Researcher: Where oily side chains sit among charged ones, a binder has to cover the former without stranding the latter away from water. That is the problem on this bacterial DUF4327 domain-containing protein.

The target sequence: MNQQVIHPLARLQRQVRSLVERKLLKPSDSIWKIALLYGDDWAFLKQELLDYEFTMQDPVSELLLVERWDDEE

The starting 76-residue minibinder: SAYEARRARLREDISVVMPYIAELRAASKSPAVRALIDRRLRELQEAKEFSPDLEGVLWDALDVHSEAVSLVRAEQ

Folding the sequences together gives this model.
């Protein structure tokens, strides 16, 4: 869901979904593979992923299943 | 055991990341950046073997990769 404010992980999720649709990343790939694609943005994204309690071993498909990124879950 | 399997998988993942860092070392024209990356790679190799927290080591490896990307891009 995309309101007036875009959560950083919502942007990441959209980009990752595009990569999966283009077959450049598999839903079964581990989240840490995303880090190799982002380079110097990783420190910020890492903190957001940690705050959401993802692990580096979680599959990309887990990231893609999140429907809301705000704290009002 | 599930514990041992998880640690083995993490070691494998760390081992996959480290060559990406080494490629950035090779791309750098700065002796200081190359020396920093060399030190980081040695620390990661040691941590991969001895750390009780391999998930933390994987996070560290990804941080080193991100730092190395930044440093090498700044040389451009």
């Amino acid at each position: 869901m995309n309101q007036q404010v875009i959560h950083p992980l919502a942007r990441l999720q959209r980009q990752v979904r595009s990569l999966v649709e283009r077959k450049l990343l598999k839903p079964s790939d581990s989240i840490w593979k995303i880090a190799l694609l982002y380079g110097d943005d990783w420190a910020f994204l890492k903190q957001e992923l940690l705050d959401y309690e993802f692990t580096m071993q979680d599959p990309v498909s887990e990231l893609l299943l999140v429907e809301r990124w705000d704290d009002e879950e | 055991s599930a514990y041992e399997a998880r640690r083995a998988r993490l070691r494998e993942d760390i081992s996959v990341v480290m060559p990406y860092i080494a490629e950035l070392r090779a791309a750098s024209k700065s002796p200081a950046v190359r020396a920093l990356i060399d030190r980081r790679l040695r620390e990661l190799q040691e941590a991969k073997e001895f750390s009780p927290d391999l998930e933390g080591v994987l996070w560290d490896a990804l941080d080193v990769h991100s730092e190395a990307v930044s440093l090498v891009r700044a040389e451009q």

Modeller: Every structure and outcome here comes from computational prediction, with nothing measured in a lab. Each variant is compared with the baseline, the best design so far. Initially that is the starting design, which has no reliable placement on the target.

Researcher: What is the predicted verdict on R9K with E55W in the binder?

Modeller: Detrimental. Helix 1 keeps a positive charge, while helix 3 trades an acid for a large aromatic ring. Neither design is placed reliably, so contacts cannot explain the decline.

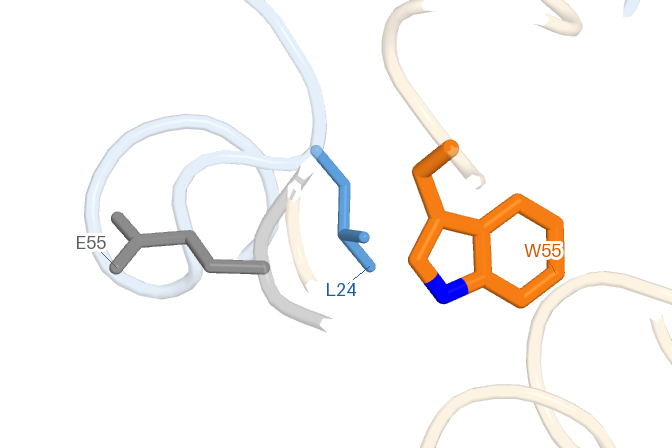
E55W near target L24, with the old binder laid onto the new pose, the old side chain gray, the new one orange and target residues blue. Here and below, any dashes link polar atoms that lie close in one sampled model; the text goes by what most predictions agree on, which may be fewer bonds.

Researcher: Should I expect H65W to leave binding intact, or change it?

Modeller: Expect a change for the worse. Tryptophan adds bulk to helix 3, but the docking is uncertain with either residue, leaving the cause open.

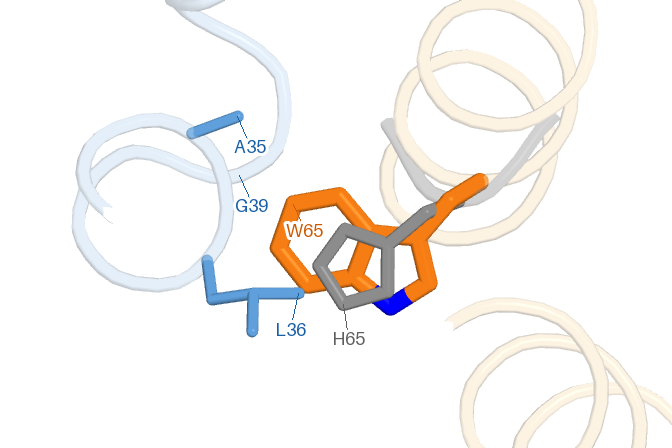
H65W with target A35, L36 and G39.

Researcher: Relative to the baseline, is Q45E predicted to bind more tightly or more loosely?

Modeller: Neither; predicted affinity is about the same, and the substitution is not kept. An amide on helix 2 becomes a similarly sized acid, and the binding arrangement remains unresolved.

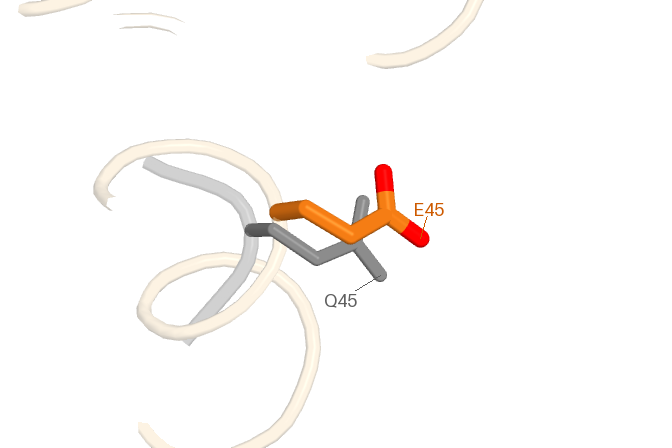
Q45E, with no target residue close enough to be drawn.

Researcher: Is the variant with D13F and V16H a poorer predicted binder?

Modeller: Yes, poorer. Helix 1 exchanges an acid for an aromatic ring and a small hydrophobe for a polar ring. Without trustworthy contacts or separate variants, neither can be blamed.

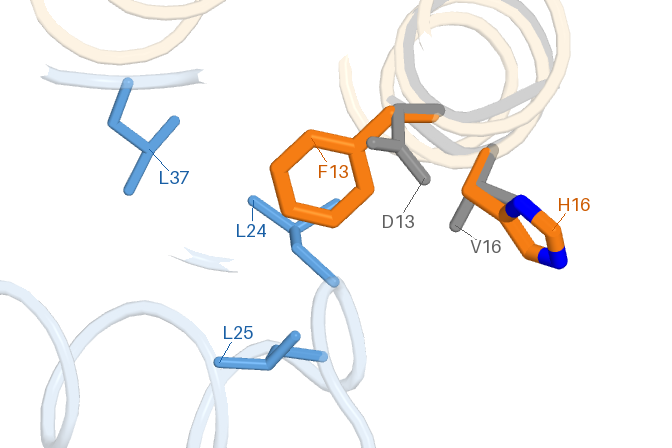
D13F and V16H with target L24, L25 and L37, the old binder laid onto the new pose.

Researcher: Does L62R improve modelled binding, or is it a liability?

Modeller: It's a liability. Putting a charge in place of leucine may spoil a hydrophobic surface on helix 3, though there is no dependable complex to confirm that.

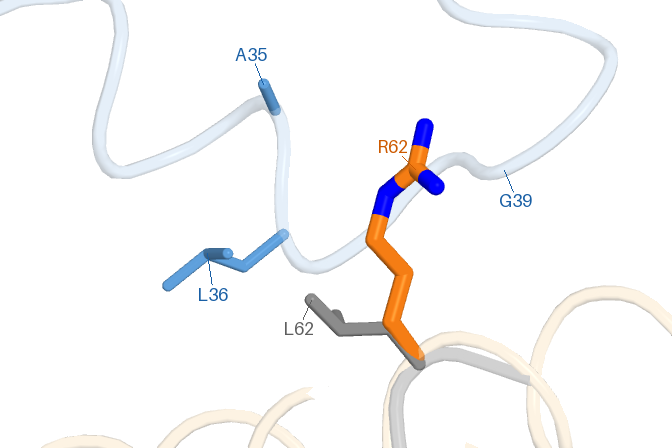
L62R with target A35, L36 and G39, the old binder laid onto the new pose.

Researcher: What is the computed verdict on L62Y with S70G?

Modeller: Detrimental. Both lie on helix 3, where tyrosine needs more room than leucine and glycine may loosen the helix. These are only possibilities, since the placement stays uncertain.

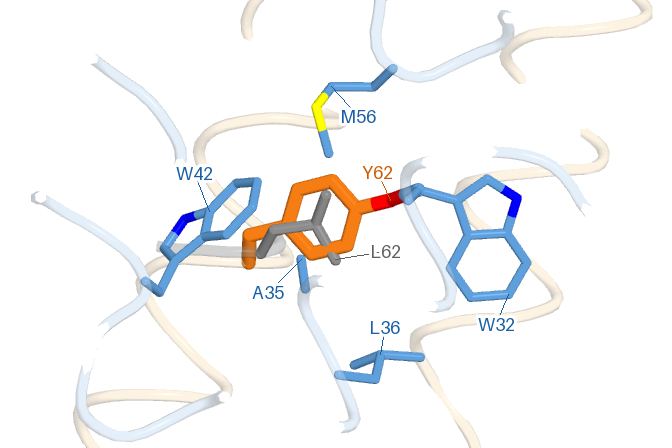
L62Y with target W32, A35, L36, W42 and M56.

Researcher: Should I expect S66W with V69K to preserve binding, or change it?

Modeller: Change it, for the worse, in the prediction. The pair adds bulk and positive charge on neighbouring turns of helix 3. No credible interface emerges to show which matters.

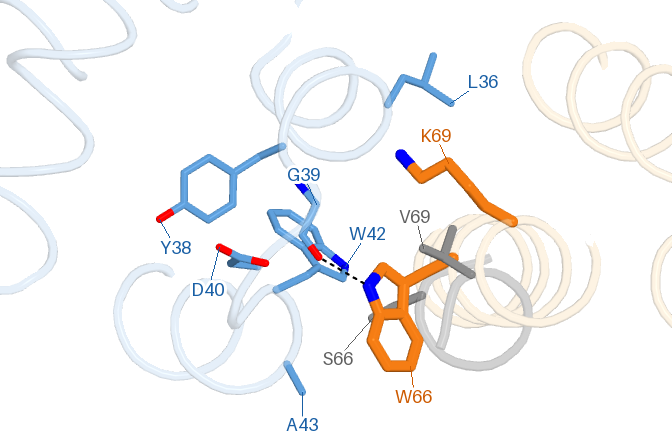
S66W and V69K with target L36, Y38, G39, D40, W42 and A43.

Researcher: With L58I and L62R together, is predicted binding tighter or looser?

Modeller: Looser, so the starting design remains the baseline. Both are on helix 3, and the docking is again unsettled. L62R is unfavorable alone, so this says little about L58I.

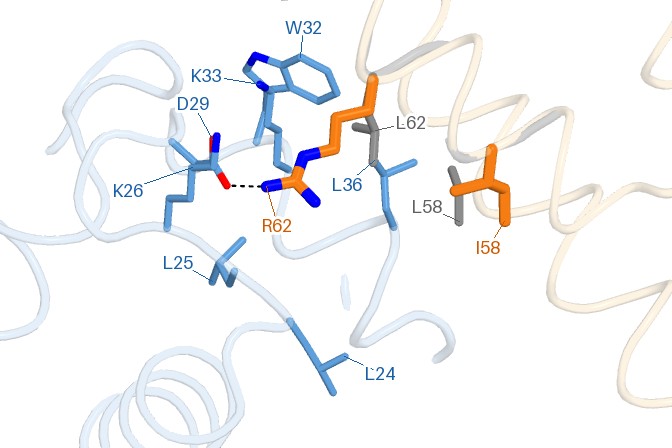
L62R and L58I with target residues including L24, D29, W32 and L36, the old binder laid onto the new pose.

Researcher: Is the V69F variant predicted to be a poorer binder than the baseline?

Modeller: No, a better one, and it becomes the baseline. The binder now has a credible placement, with F69 on helix 3 resting against target G39. Glycine leaves the target's helical backbone exposed, and a broad ring plausibly covers it better than valine can.

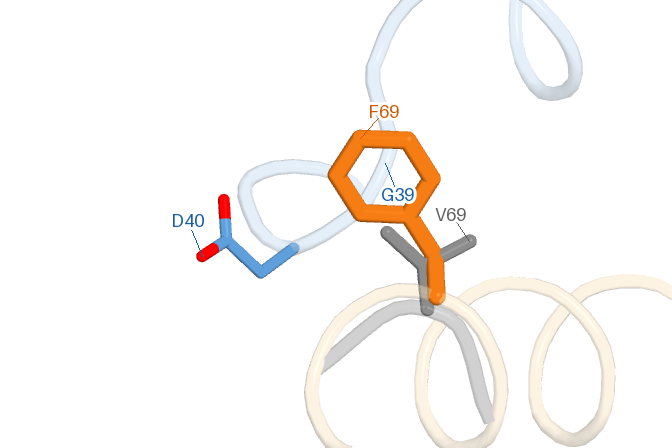
V69F with target G39 and D40.

Researcher: Does L58I with S70Q improve computed binding, or is it a liability?

Modeller: It improves it, and both helix 3 substitutions carry forward. Binder L58 touches target W32 and M56, whereas I58 keeps only M56. Binder S70 just grazes target D40, while the longer Q70 hydrogen-bonds to the backbone of G39. Elsewhere, binder D63 gains a hydrogen bond to target W42, and binder F69 meets target D40. Glutamine's reach may help, but its effect is not isolated.

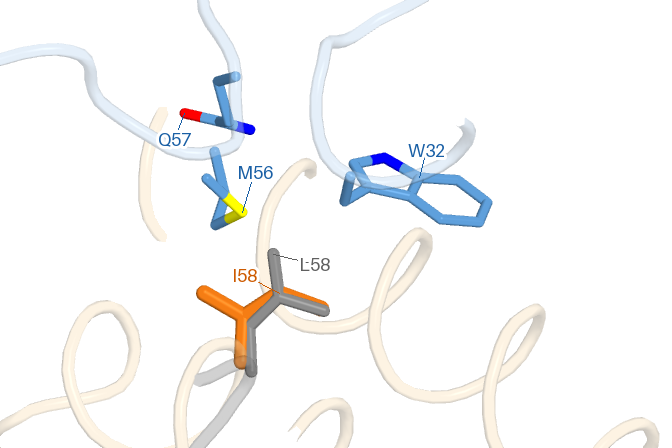
L58I with target W32, M56 and Q57.

Researcher: What is the predicted verdict on V17I?

Modeller: Neutral, so the baseline keeps valine. Either side chain on helix 1 lies against target W32, and binder Q70 gains contact with target D40. The extra carbon apparently adds little in this setting.

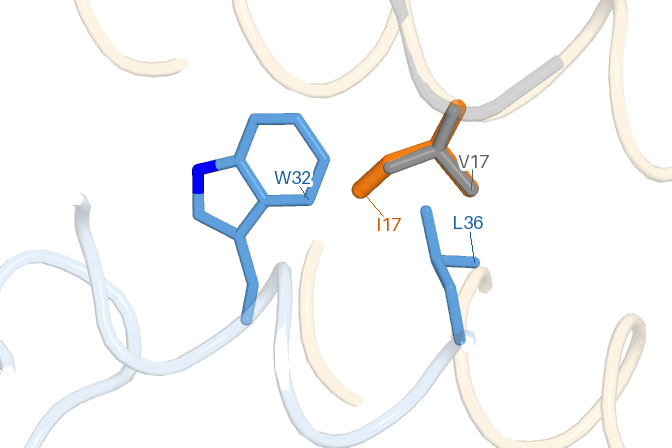
V17I with target W32 and L36.

Researcher: Should I expect R9S with Y20V to leave binding intact, or change it?

Modeller: Expect a change for the better; both helix 1 substitutions are kept. Binder R9 only brushes target Q57, whereas S9 hydrogen-bonds to that loop residue. Binder V20 retains tyrosine's contact with target L36. Smaller side chains may let the helix settle more comfortably, although the credit belongs to the pair.

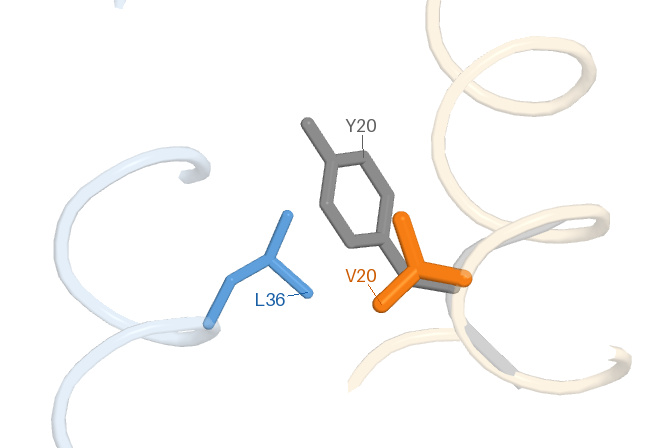
Y20V with target L36.

Researcher: Is the variant with W59I and R73H a tighter or a looser binder in the model?

Modeller: Far looser, by prediction. On the baseline's helix 3, W59 nestles among target W42, K46, L50 and M56, and R73 forms a salt bridge with target D40. The variant cannot be placed reliably. Isoleucine offers less surface, and histidine is shorter and mostly uncharged, so either could be responsible.

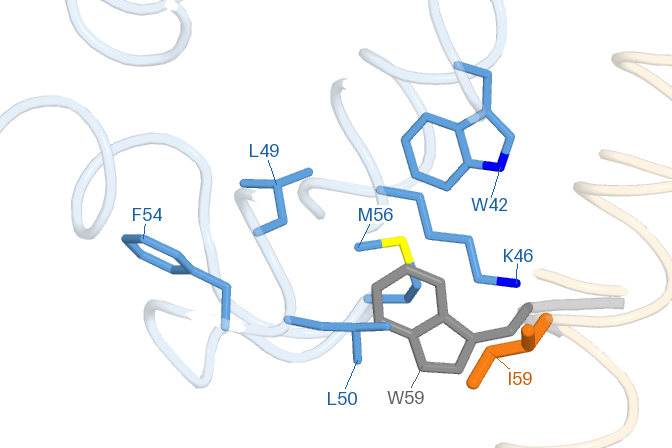
W59I with target W42, K46, L49, L50, F54 and M56, the variant laid onto the earlier design's pose.

Researcher: Do D13E and H65L make a poorer predicted binder?

Modeller: Yes, much poorer. Binder D13 hydrogen-bonds to target W32 and Q57, while binder H65 leans on target L36. After the substitutions, the docking becomes uncertain. Glutamate keeps the charge but may overshoot its partners, though the loss of histidine could also matter.

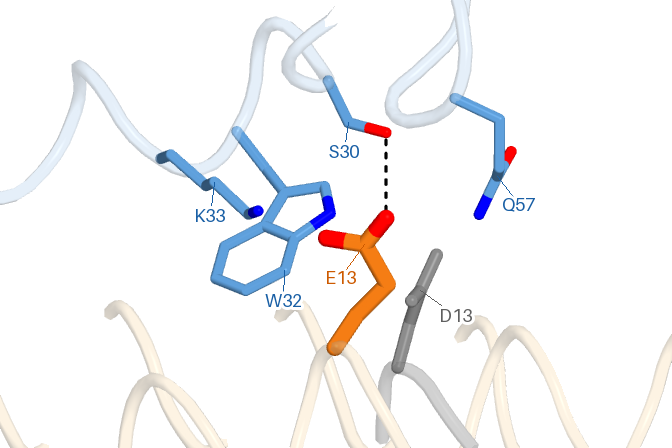
D13E with target S30, W32, K33 and Q57.

Researcher: Does D13S improve predicted binding, or is it a liability?

Modeller: It's a large liability. Serine still touches and hydrogen-bonds to target W32, but the bond to Q57 disappears. Binder I58 also loses the contact with target W32 that it has in this baseline, and binder S66 no longer nestles against target G39. Serine seems too short to bridge the target's helix and loop.

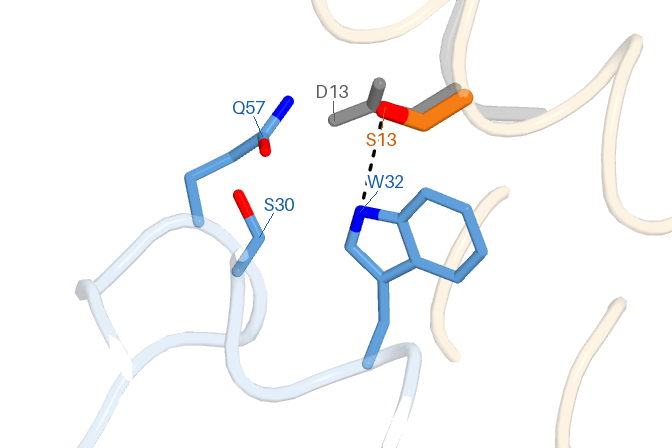
D13S with target S30, W32 and Q57.

Researcher: What is the computed verdict on V17I in the present baseline?

Modeller: Beneficial, and it is kept. Binder I17 meets target W32 just as valine does, while target L36 gains contact with binder L62 and loses it with V20. The same substitution is neutral without R9S and Y20V, which suggests that this pair alters how the larger side chain is accommodated.

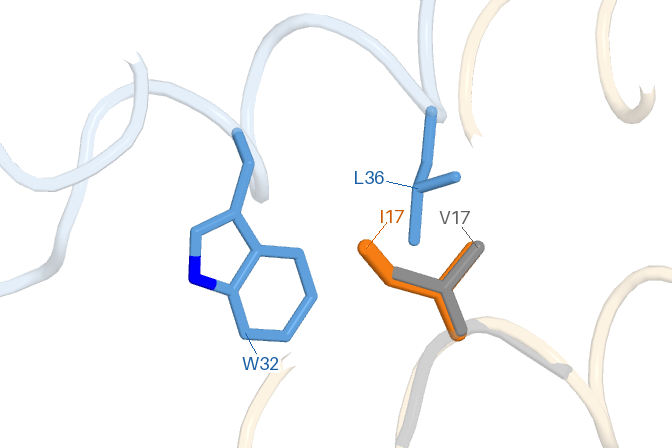
V17I with target W32 and L36.

Researcher: Should I expect D13N to leave binding intact, or change it?

Modeller: Expect a large change for the worse. Asparagine stays against target W32 but hydrogen-bonds to neither W32 nor Q57. Binder S9 loses its hydrogen bonds to target Q57 too, and binder I58 parts from target W32. Since size hardly changes, the likely requirement is aspartate's charged carboxylate, whose oxygens can both accept hydrogen bonds.

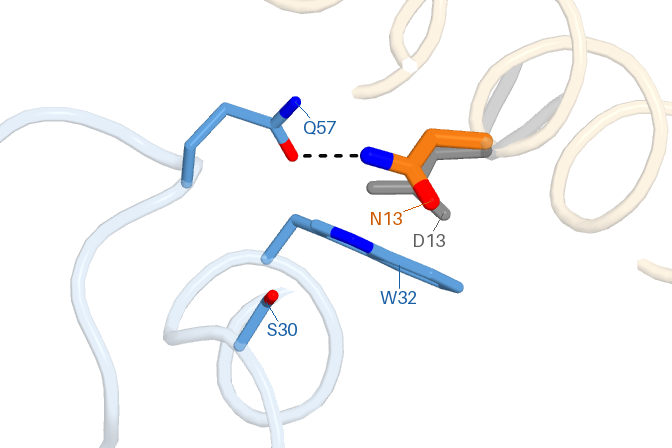
D13N with target S30, W32 and Q57.

Researcher: Relative to the baseline, is W59A predicted to bind more tightly or more loosely?

Modeller: Much more loosely, the prediction says. Alanine removes the ring that spans target W42, K46, L50 and M56, and no dependable placement remains. This isolates binder W59, whose broad surface probably anchors helix 3.

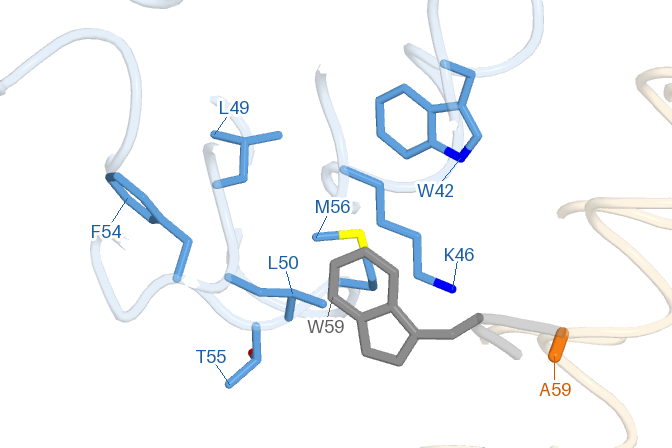
W59A with target residues including W42, K46, L50 and M56.

Researcher: Is the variant with L10I and H65Q a poorer modelled binder?

Modeller: Yes, far poorer. In the baseline, binder L10 sits against target Q57 and binder H65 against target L36; the variant's position is unresolved. Isoleucine branches closer to the backbone and glutamine lacks a ring, so either might disturb the fit.

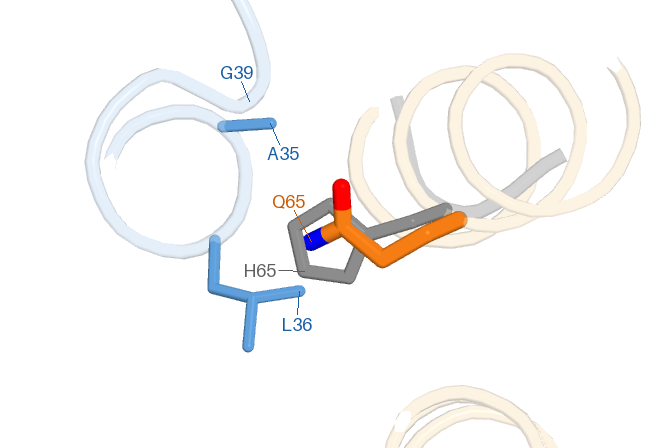
H65Q with target A35, L36 and G39.

Researcher: Which design comes out best overall?

Modeller: The one carrying R9S, V17I, Y20V, L58I, V69F and S70Q. It is predicted to bind far better than the start, with a confidently modelled interface.

Its sequence: SAYEARRASLREDISVIMPVIAELRAASKSPAVRALIDRRLRELQEAKEFSPDLEGVIWDALDVHSEAFQLVRAEQ

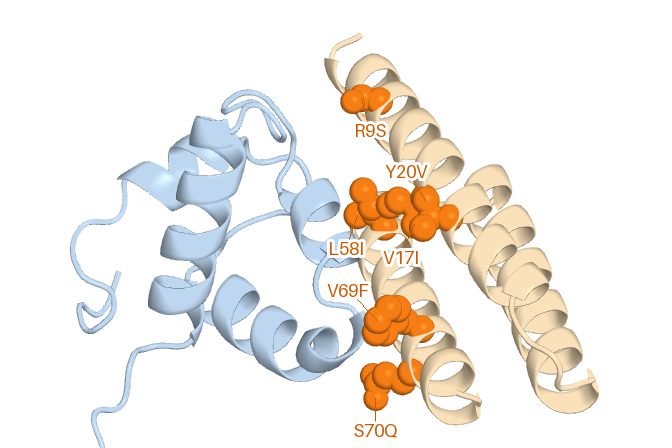
The whole final complex, with the target pale blue, the binder pale orange and side chains that differ from the start as orange spheres.

Researcher: What does this target want from a binder?

Modeller: The predictions favor a hydrophobic centre edged with well-matched polar groups. On binder helix 3, that means tryptophan at 59 and leucine at 62, which touches target W32, A35, L36, W42 and M56. Phenylalanine at 69 covers target G39 and D40, while the binder's aliphatic V16, I17 and I58 gather around target W32.

On helix 1, they favor aspartate at 13 to link target W32 and Q57, with serine at 9 also bonding to Q57. Along helix 3, binder D63 pairs with target W42 and K46, binder S66 and Q70 with the target backbone at G39, and binder R73 with target D40, though no variant tests these individually.

They disfavor shrinking W59, replacing D13 even with asparagine, and putting arginine at 62. Every variant that replaces H65 also fares worse, although only tryptophan is tried alone. Finally, they favor judging a substitution in context, since isoleucine at 17 helps only after other parts of its helix change.